# Fitting a nanobody to a TusA family sulfurtransferase

A tyrosine in a loop marks this site on a Haemophilus sulfurtransferase of the TusA family, with strands on one side and a helix on the other. Every structure and outcome here is a model's prediction, with nothing measured in a laboratory.

Target: MQTYSLDLTGYRCPMPLLIAKQTFINCSKPSQFCLLLNIESYIDIKQLCKNLAIDILDESQNNQQIRMLLKVNR

Starting nanobody: QVQLVESGGGLVQVGGSLRLSCVVSGSDSDIYIMGWYRQAPGKRREMVADIFGDSLANYAGSVKGRFTISRDNAKKTSYLQMNNVKPEDTGVYYCRLQGTGSYWGQGTQVTVSS

A model of the two together, with the target as the first chain:
């Protein structure tokens, strides 16, 4: 199972959401993603995970950034 | 192993143009962010631009409208088109790939002369 680590903190809304959506839709086999996000993107990413049935395995916040560990089950 | 090789750096006059290239070898994944960073003497390395896929690009405010990042996935190459360059664009430009790991090139010097 492949694990990806993407730092999206340099992106402004809605770019983190667009990148995550493209990543999850294009993922062709079970994979894990560690996404580093600015906190303003968290709600959008969390809703995307719910809509696409992506498992949120872990979340941790440090100041204005949040790290999410996600599993795509395809 | 993943390797990044930059090219295209050099001397350019203020207001001129320069194109940087970064070729990726050894990557076996299509899910990654390609980026360009720069470091001027005495300053921290800063993001200039990065791109996901072939169209999702982001730019530092200081270069927006002047620089364009692009990517040819078939050649596994990222390009940074630098237009209307300014003295503050001088520095070492580094290519970065983020995917299953984080990788950096060795850098290419860009010097903007007045």

Numbering runs sequentially along each chain, without an antibody scheme. At the start, the binder's CDR1 loop meets target Tyr4, Leu6 and Phe33 on the strands. CDR2 covers target Tyr11 and the helix, and CDR3 follows the first strand. Each step makes substitutions in the binder's baseline, the best design so far.

## Step 1

In CDR2, Ile51 grazes target Tyr11, while Asn58 rests on that ring and hydrogen-bonds to the target's Gly10 backbone. For predicted binding, is I51L with N58F an upgrade or a downgrade?

Result: A large downgrade, with no reliable pose. Phenylalanine cannot make asparagine's hydrogen bond, which may contribute.

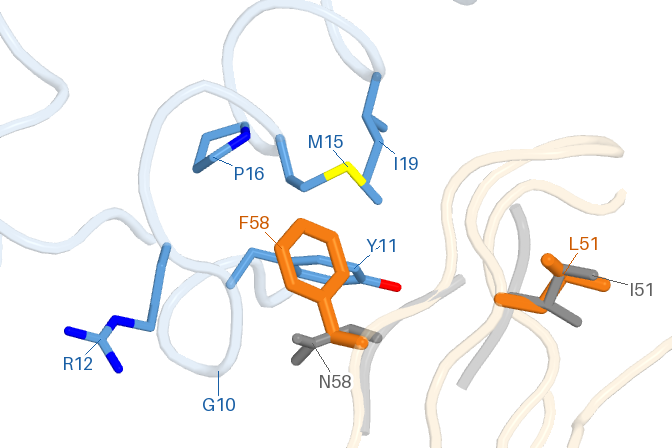
I51L and N58F overlaid on the earlier pose near target Gly10 and Tyr11, with old side chains gray, new ones orange and target residues blue. In every panel, a dashed line is a polar contact in that particular model; the discussion ignores those that don't recur across predictions.

## Step 2

Ile51 and Gly53 only brush target Tyr11 and Gln22, respectively. Is I51V with G53H predicted to be favourable or unfavourable?

Result: Unfavourable. His53 reaches target Asn26, but Val51 has no lasting contact and binder Ile31 leaves target Tyr4 and Phe33. New CDR1 contacts with Tyr4 apparently fail to compensate.

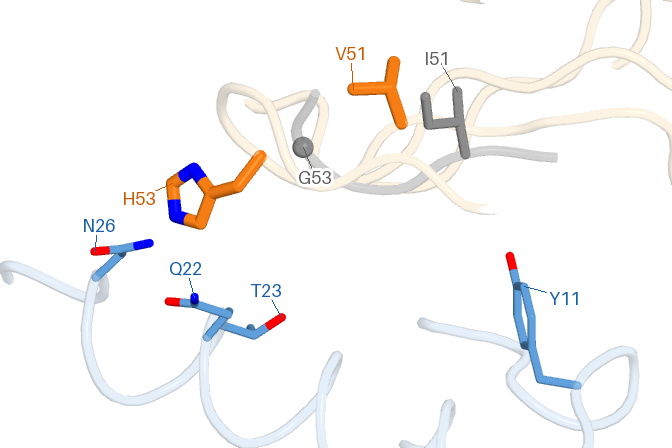
I51V and G53H with target Tyr11, Gln22 and Asn26.

## Step 3

Asp50 lies against target Tyr11 and hydrogen-bonds to it; Ala57 skims target Met15. Is D50M with A57M a gain or a loss for modelled binding?

Result: Seemingly a gain, and this becomes the baseline. Met50 packs against target Tyr11 and Ile19, while Met57 stays peripheral. Binder Arg96 gains a salt bridge to target Asp7, and Asp30 replaces Ser29 in bonding to target Tyr4. An uncharged side chain may suit this greasy patch, though neither substitution is tested alone.

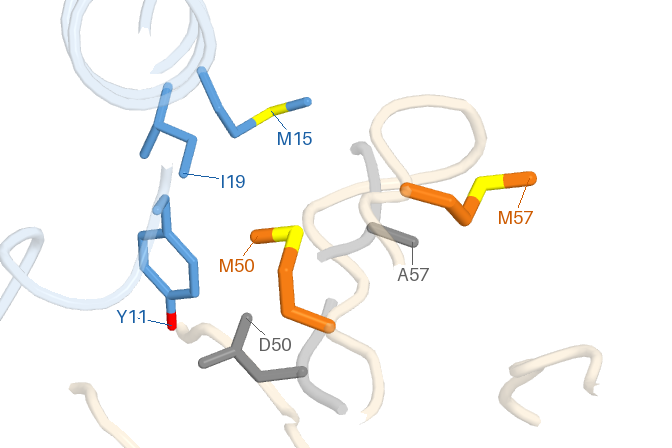
D50M and A57M with target Tyr11, Met15 and Ile19.

## Step 4

Leu56 sits on the target helix at Leu18 and Ile19, and Arg96 of CDR3 pairs with target Asp7. With L56F and R96F, is the binder predicted to become more or less sticky?

Result: Far less sticky, with no dependable pose. Removing the charge that complements Asp7 is a plausible cause.

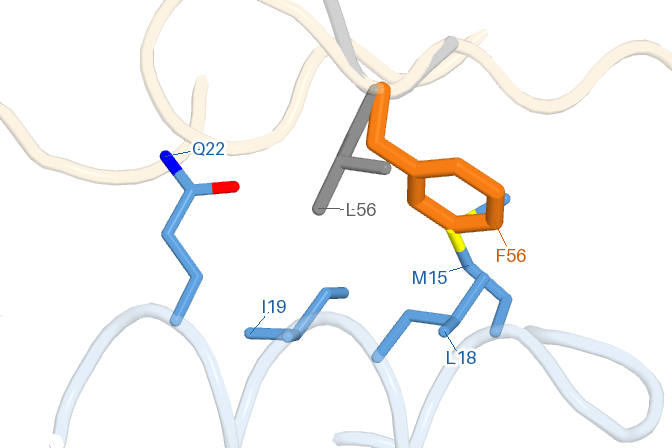
L56F overlaid on the earlier pose near target Met15, Leu18 and Ile19.

## Step 5

Gln98 hydrogen-bonds to the target's Asp7 backbone and Tyr11; Thr100 rests on target Gln2 and Tyr4. Is Q98H with T100Y a predicted upgrade or downgrade?

Result: A steep downgrade, and placement is uncertain. The new rings may fit poorly along the strand, or histidine may miss glutamine's bonds.

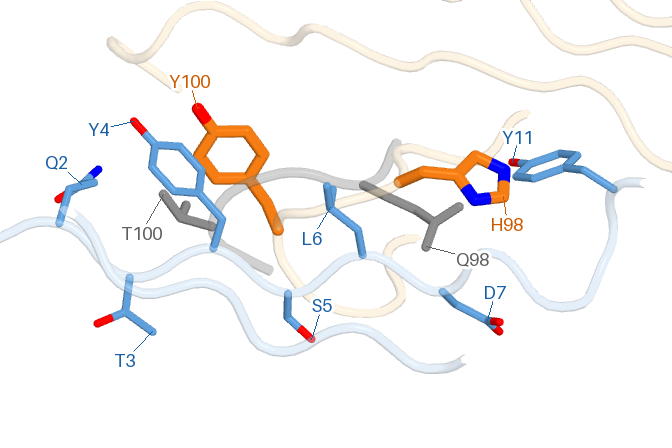
Q98H and T100Y overlaid on the earlier pose near target Gln2, Tyr4, Asp7 and Tyr11.

## Step 6

Ile33 of CDR1 contacts target Leu6, Tyr11 and Ile19, while Gly101 of CDR3 brushes target Ser5. Is I33V with G101T favourable or unfavourable for computed binding?

Result: Strongly unfavourable, with no trustworthy pose. Valine may fall short of the hydrophobic patch, or threonine may restrict the loop.

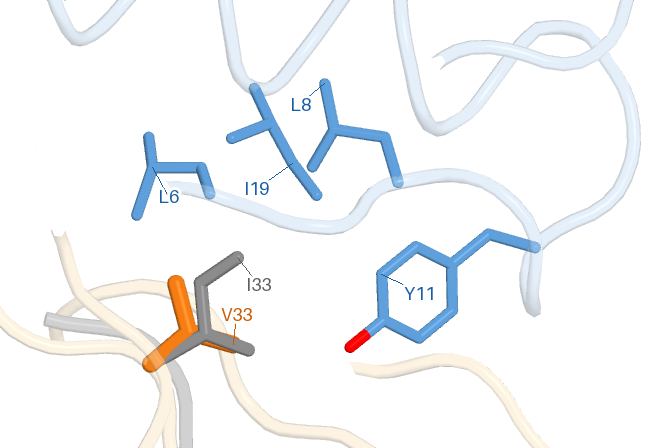
I33V overlaid on the earlier pose near target Leu6, Tyr11 and Ile19.

## Step 7

Met50 spans target Tyr11 and Ile19, and Asn58 now leans on target Met15. Is M50I with N58W an expected gain or loss?

Result: Seemingly a loss. Trp58 keeps the Met15 contact, but Ile50 no longer reaches Ile19, and binder Arg96 loses its salt bridge. Branched isoleucine may fit less well than flexible methionine.

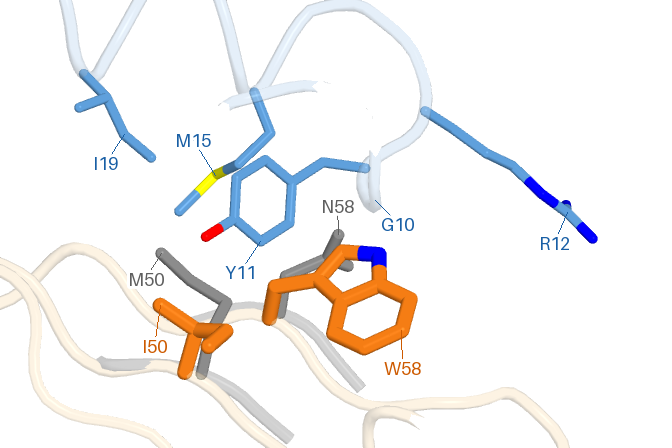
M50I and N58W with target Tyr11, Met15 and Ile19.

## Step 8

In CDR1, Ser29 grazes target Tyr4 and Asp30 hydrogen-bonds to it. Do S29T and D30S make the modelled binder more or less sticky?

Result: Less sticky. Ser30 touches Tyr4 without the bond, Thr29 finds no steady partner, and the pose shifts. Binder Tyr32 comes in as Ile31 leaves target Tyr4, Thr23 and Phe33, apparently a poor exchange.

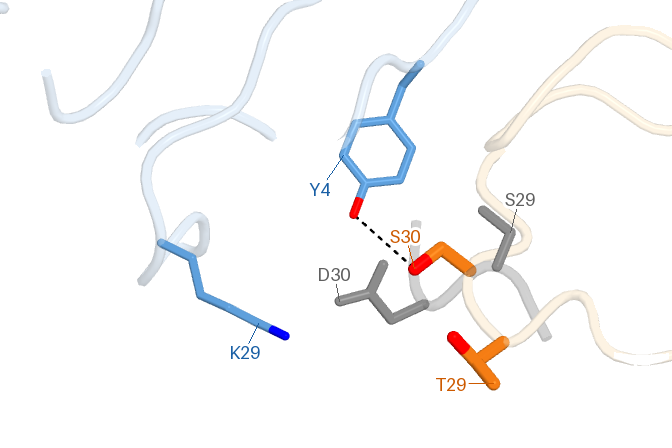
S29T and D30S with target Tyr4 and Lys29.

## Step 9

Gly53 lies just within reach of target Gln22, and Arg96 holds the salt bridge to target Asp7. Is G53Q with R96S a predicted upgrade or downgrade?

Result: A large downgrade, with no credible pose. Losing arginine's charge again coincides with a sharp decline, though replacing glycine could also strain CDR2.

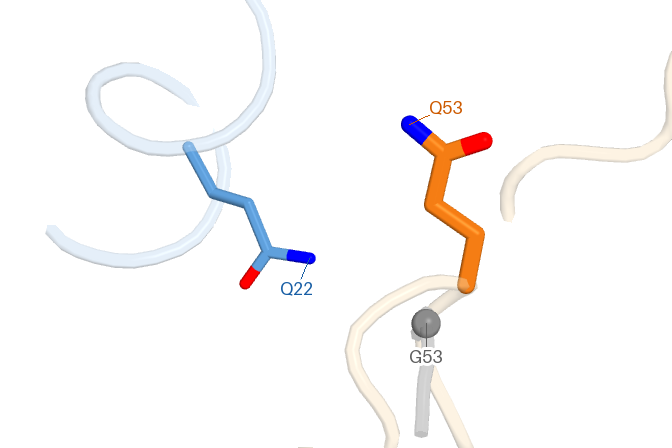
G53Q overlaid on the earlier pose near target Gln22.

## Step 10

Ile33 meets target Leu6, Tyr11 and Ile19; Phe52 covers target Ile19, Gln22 and Thr23. Is I33V with F52L predicted to be favourable or unfavourable?

Result: Very unfavourable. Val33 only skims Leu6 and Tyr11, both positions lose Ile19, and neighbouring CDR1 contacts loosen. The smaller side chains probably underfill the interface.

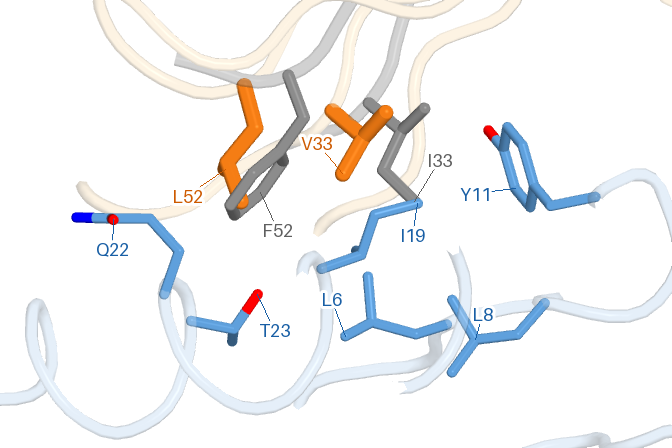
I33V and F52L with target Leu6, Tyr11, Ile19 and Thr23.

## Step 11

Leu56 contacts target Leu18 and Ile19, and Thr100 contacts target Gln2 and Tyr4. Is L56F with T100H a gain or a loss for predicted binding?

Result: Seemingly a gain, and the baseline now carries both. Phe56 extends across target Met15, Leu18 and Ile19, and the binder's backbone at 52 and 56 hydrogen-bonds to target Tyr11. His100 keeps threonine's packing and adds bonds to target Gln2 and the Thr3 backbone. Each ring seems suited to its surroundings, one greasy and one polar. Since Phe56 is tolerated here, R96F looks the likelier problem in step 4.

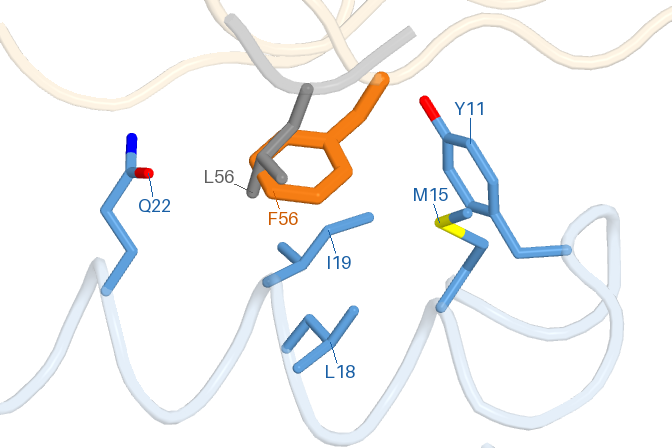
L56F with target Tyr11, Met15, Leu18 and Ile19.

## Step 12

Asn58 again bonds to the target's Gly10 backbone, while His100 bonds to target Gln2 and Thr3. With N58I and H100F, is the binder expected to be more or less sticky?

Result: Much less sticky, with no reliable pose. Neither new side chain can hydrogen-bond, which likely matters at these polar contacts.

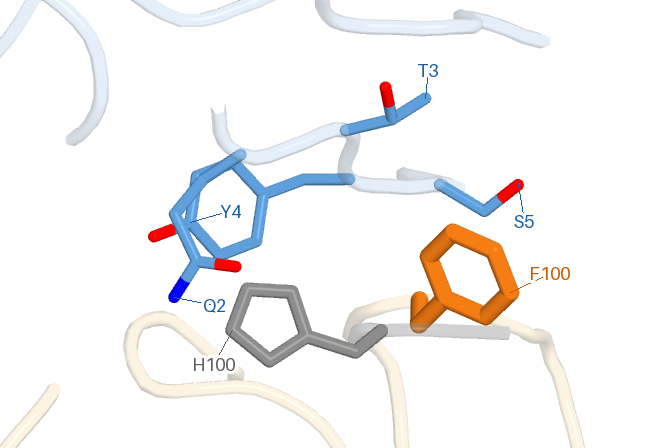
H100F with target Gln2, Thr3 and Tyr4.

## Step 13

Ile51 grazes target Tyr11; Phe52 bonds to it through the backbone and packs against target Ile19. Is I51L with F52R a modelled upgrade or downgrade?

Result: A severe downgrade, and the pose is unresolved. A charge beside hydrophobic Ile19 may be costly.

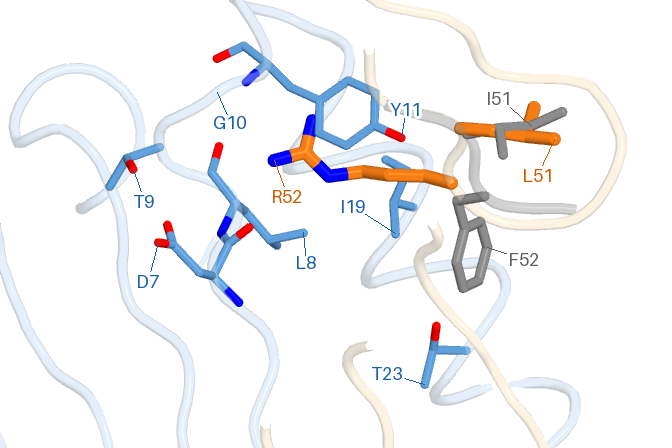
I51L and F52R overlaid on the earlier pose near target Tyr11, Ile19 and Thr23.

## Step 14

Ile51 and Phe52 have the same contacts with target Tyr11 and Ile19. Is I51L with F52W predicted to be favourable or unfavourable?

Result: Strongly unfavourable, again without a dependable pose. Tryptophan may be too bulky, but I51L accompanies sharp declines in steps 1 and 13 too and could itself be responsible.

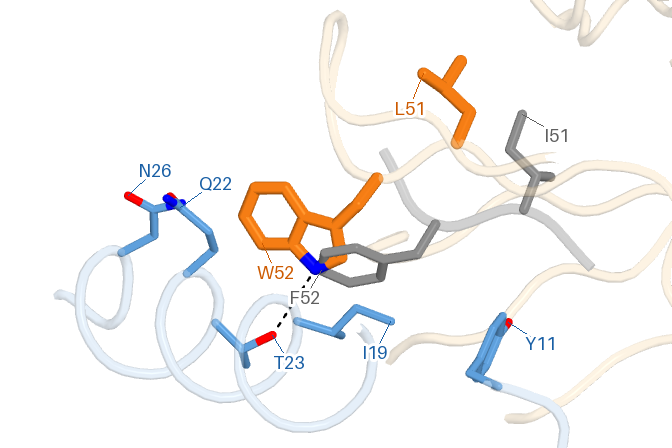
I51L and F52W with target Tyr11, Ile19 and Gln22.

## Step 15

Ile31 nestles against target Tyr4, Thr23 and Phe33, and Ile33 now rests on target Leu6. Is I31V with I33L a computed gain or loss?

Result: Seemingly a heavy loss. Val31 has no stable contact, and Leu33 meets target Tyr11 instead of Leu6. Isoleucine's length and branching may both matter here.

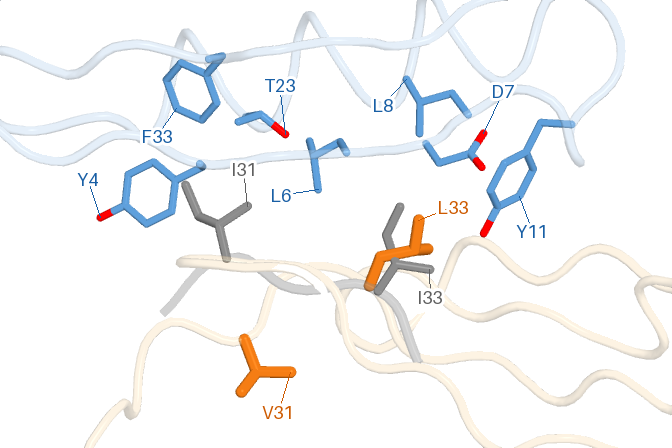
I31V and I33L with target Tyr4, Leu6, Tyr11 and Phe33.

## Step 16

Phe56 covers target Met15, Leu18 and Ile19, and Gln98 bonds to the target's Asp7 backbone. Do F56L and Q98N make the binder more or less sticky in the prediction?

Result: Less sticky. Leu56 keeps the helix contacts, and Asn98 keeps its bond and adds one to target Tyr11. However, the binder's backbone bonds to Tyr11 disappear, as does Asp30's bond to target Tyr4, which may outweigh the additions.

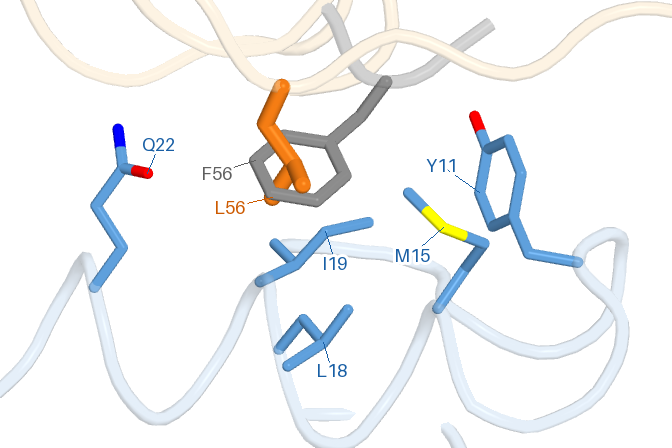
F56L with target Tyr11, Met15, Leu18 and Ile19.

## Step 17

Ile31 packs against target Tyr4, Thr23 and Phe33, and Phe52 against target Ile19. Is I31T with F52W a predicted upgrade or downgrade?

Result: A large downgrade, with no convincing pose. Trp52 now fares poorly without Leu51, although polar threonine among the target's aromatic rings could also explain it.

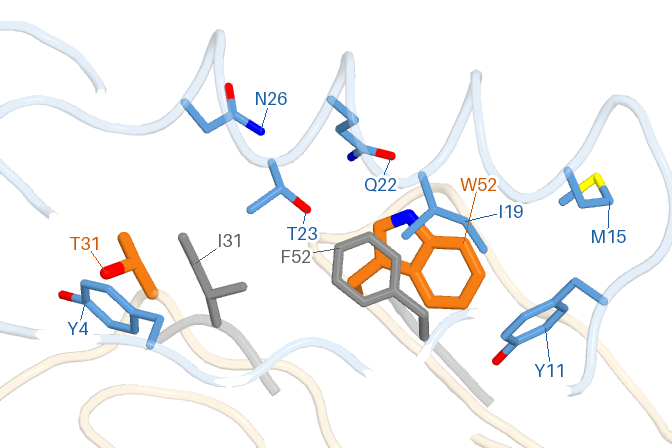
I31T and F52W with target Tyr4, Ile19 and Thr23.

## Step 18

Met50 lies against target Gly10 and Tyr11, with Phe52 on target Ile19. Is M50D with F52L expected to be favourable or unfavourable?

Result: Very unfavourable, and placement is uncertain. Restoring a charge while shrinking the nearby hydrophobic side chain probably weakens packing around the tyrosine.

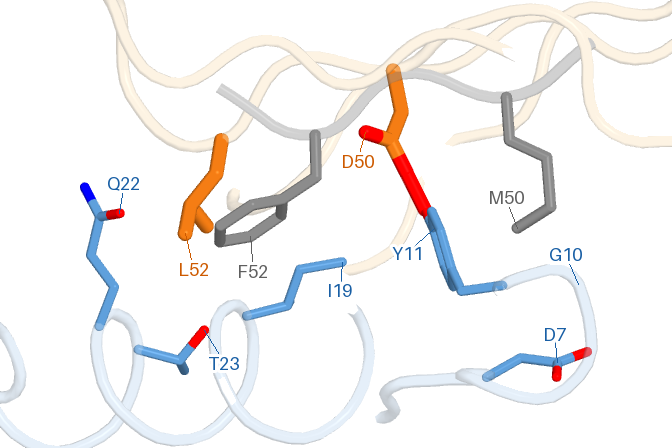
M50D and F52L with target Gly10, Tyr11 and Ile19.

## The best design

The design from step 11, carrying D50M, L56F, A57M and T100H, is best overall. It is predicted to bind far better than the start, with moderate confidence in its interface.

Final nanobody: QVQLVESGGGLVQVGGSLRLSCVVSGSDSDIYIMGWYRQAPGKRREMVAMIFGDSFMNYAGSVKGRFTISRDNAKKTSYLQMNNVKPEDTGVYYCRLQGHGSYWGQGTQVTVSS

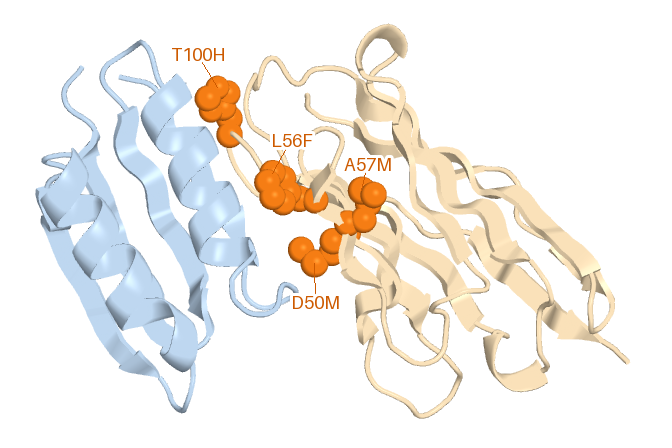
The final complex, with the target pale blue, the binder pale orange and side chains that differ from the start as orange spheres.

## What this target wants

The predictions favour hydrophobic cover around target Tyr11 and the helix: flexible methionine at binder position 50 and phenylalanine at 52 and 56, with the CDR2 backbone bonding to the tyrosine. They also favour isoleucine at binder positions 31 and 33, against target Tyr4, Phe33 and Leu6.

Around that core, the preferred binder residues are polar. Asp30 bonds to target Tyr4, Asn58 to the Gly10 backbone, and Arg96 and Gln98 to Asp7. Binder Gly99 pairs backbones with target Ser5, while His100 offers a hydrogen-bonding ring to target Gln2 and Thr3.

The predictions discourage shrinking the hydrophobic core, placing charge in it, removing Arg96, or making positions 58 and 100 nonpolar. Every variant altering binder Ile51, Phe52 or Gly53 also falls behind. Because substitutions come in pairs, each preference for a single position remains an inference.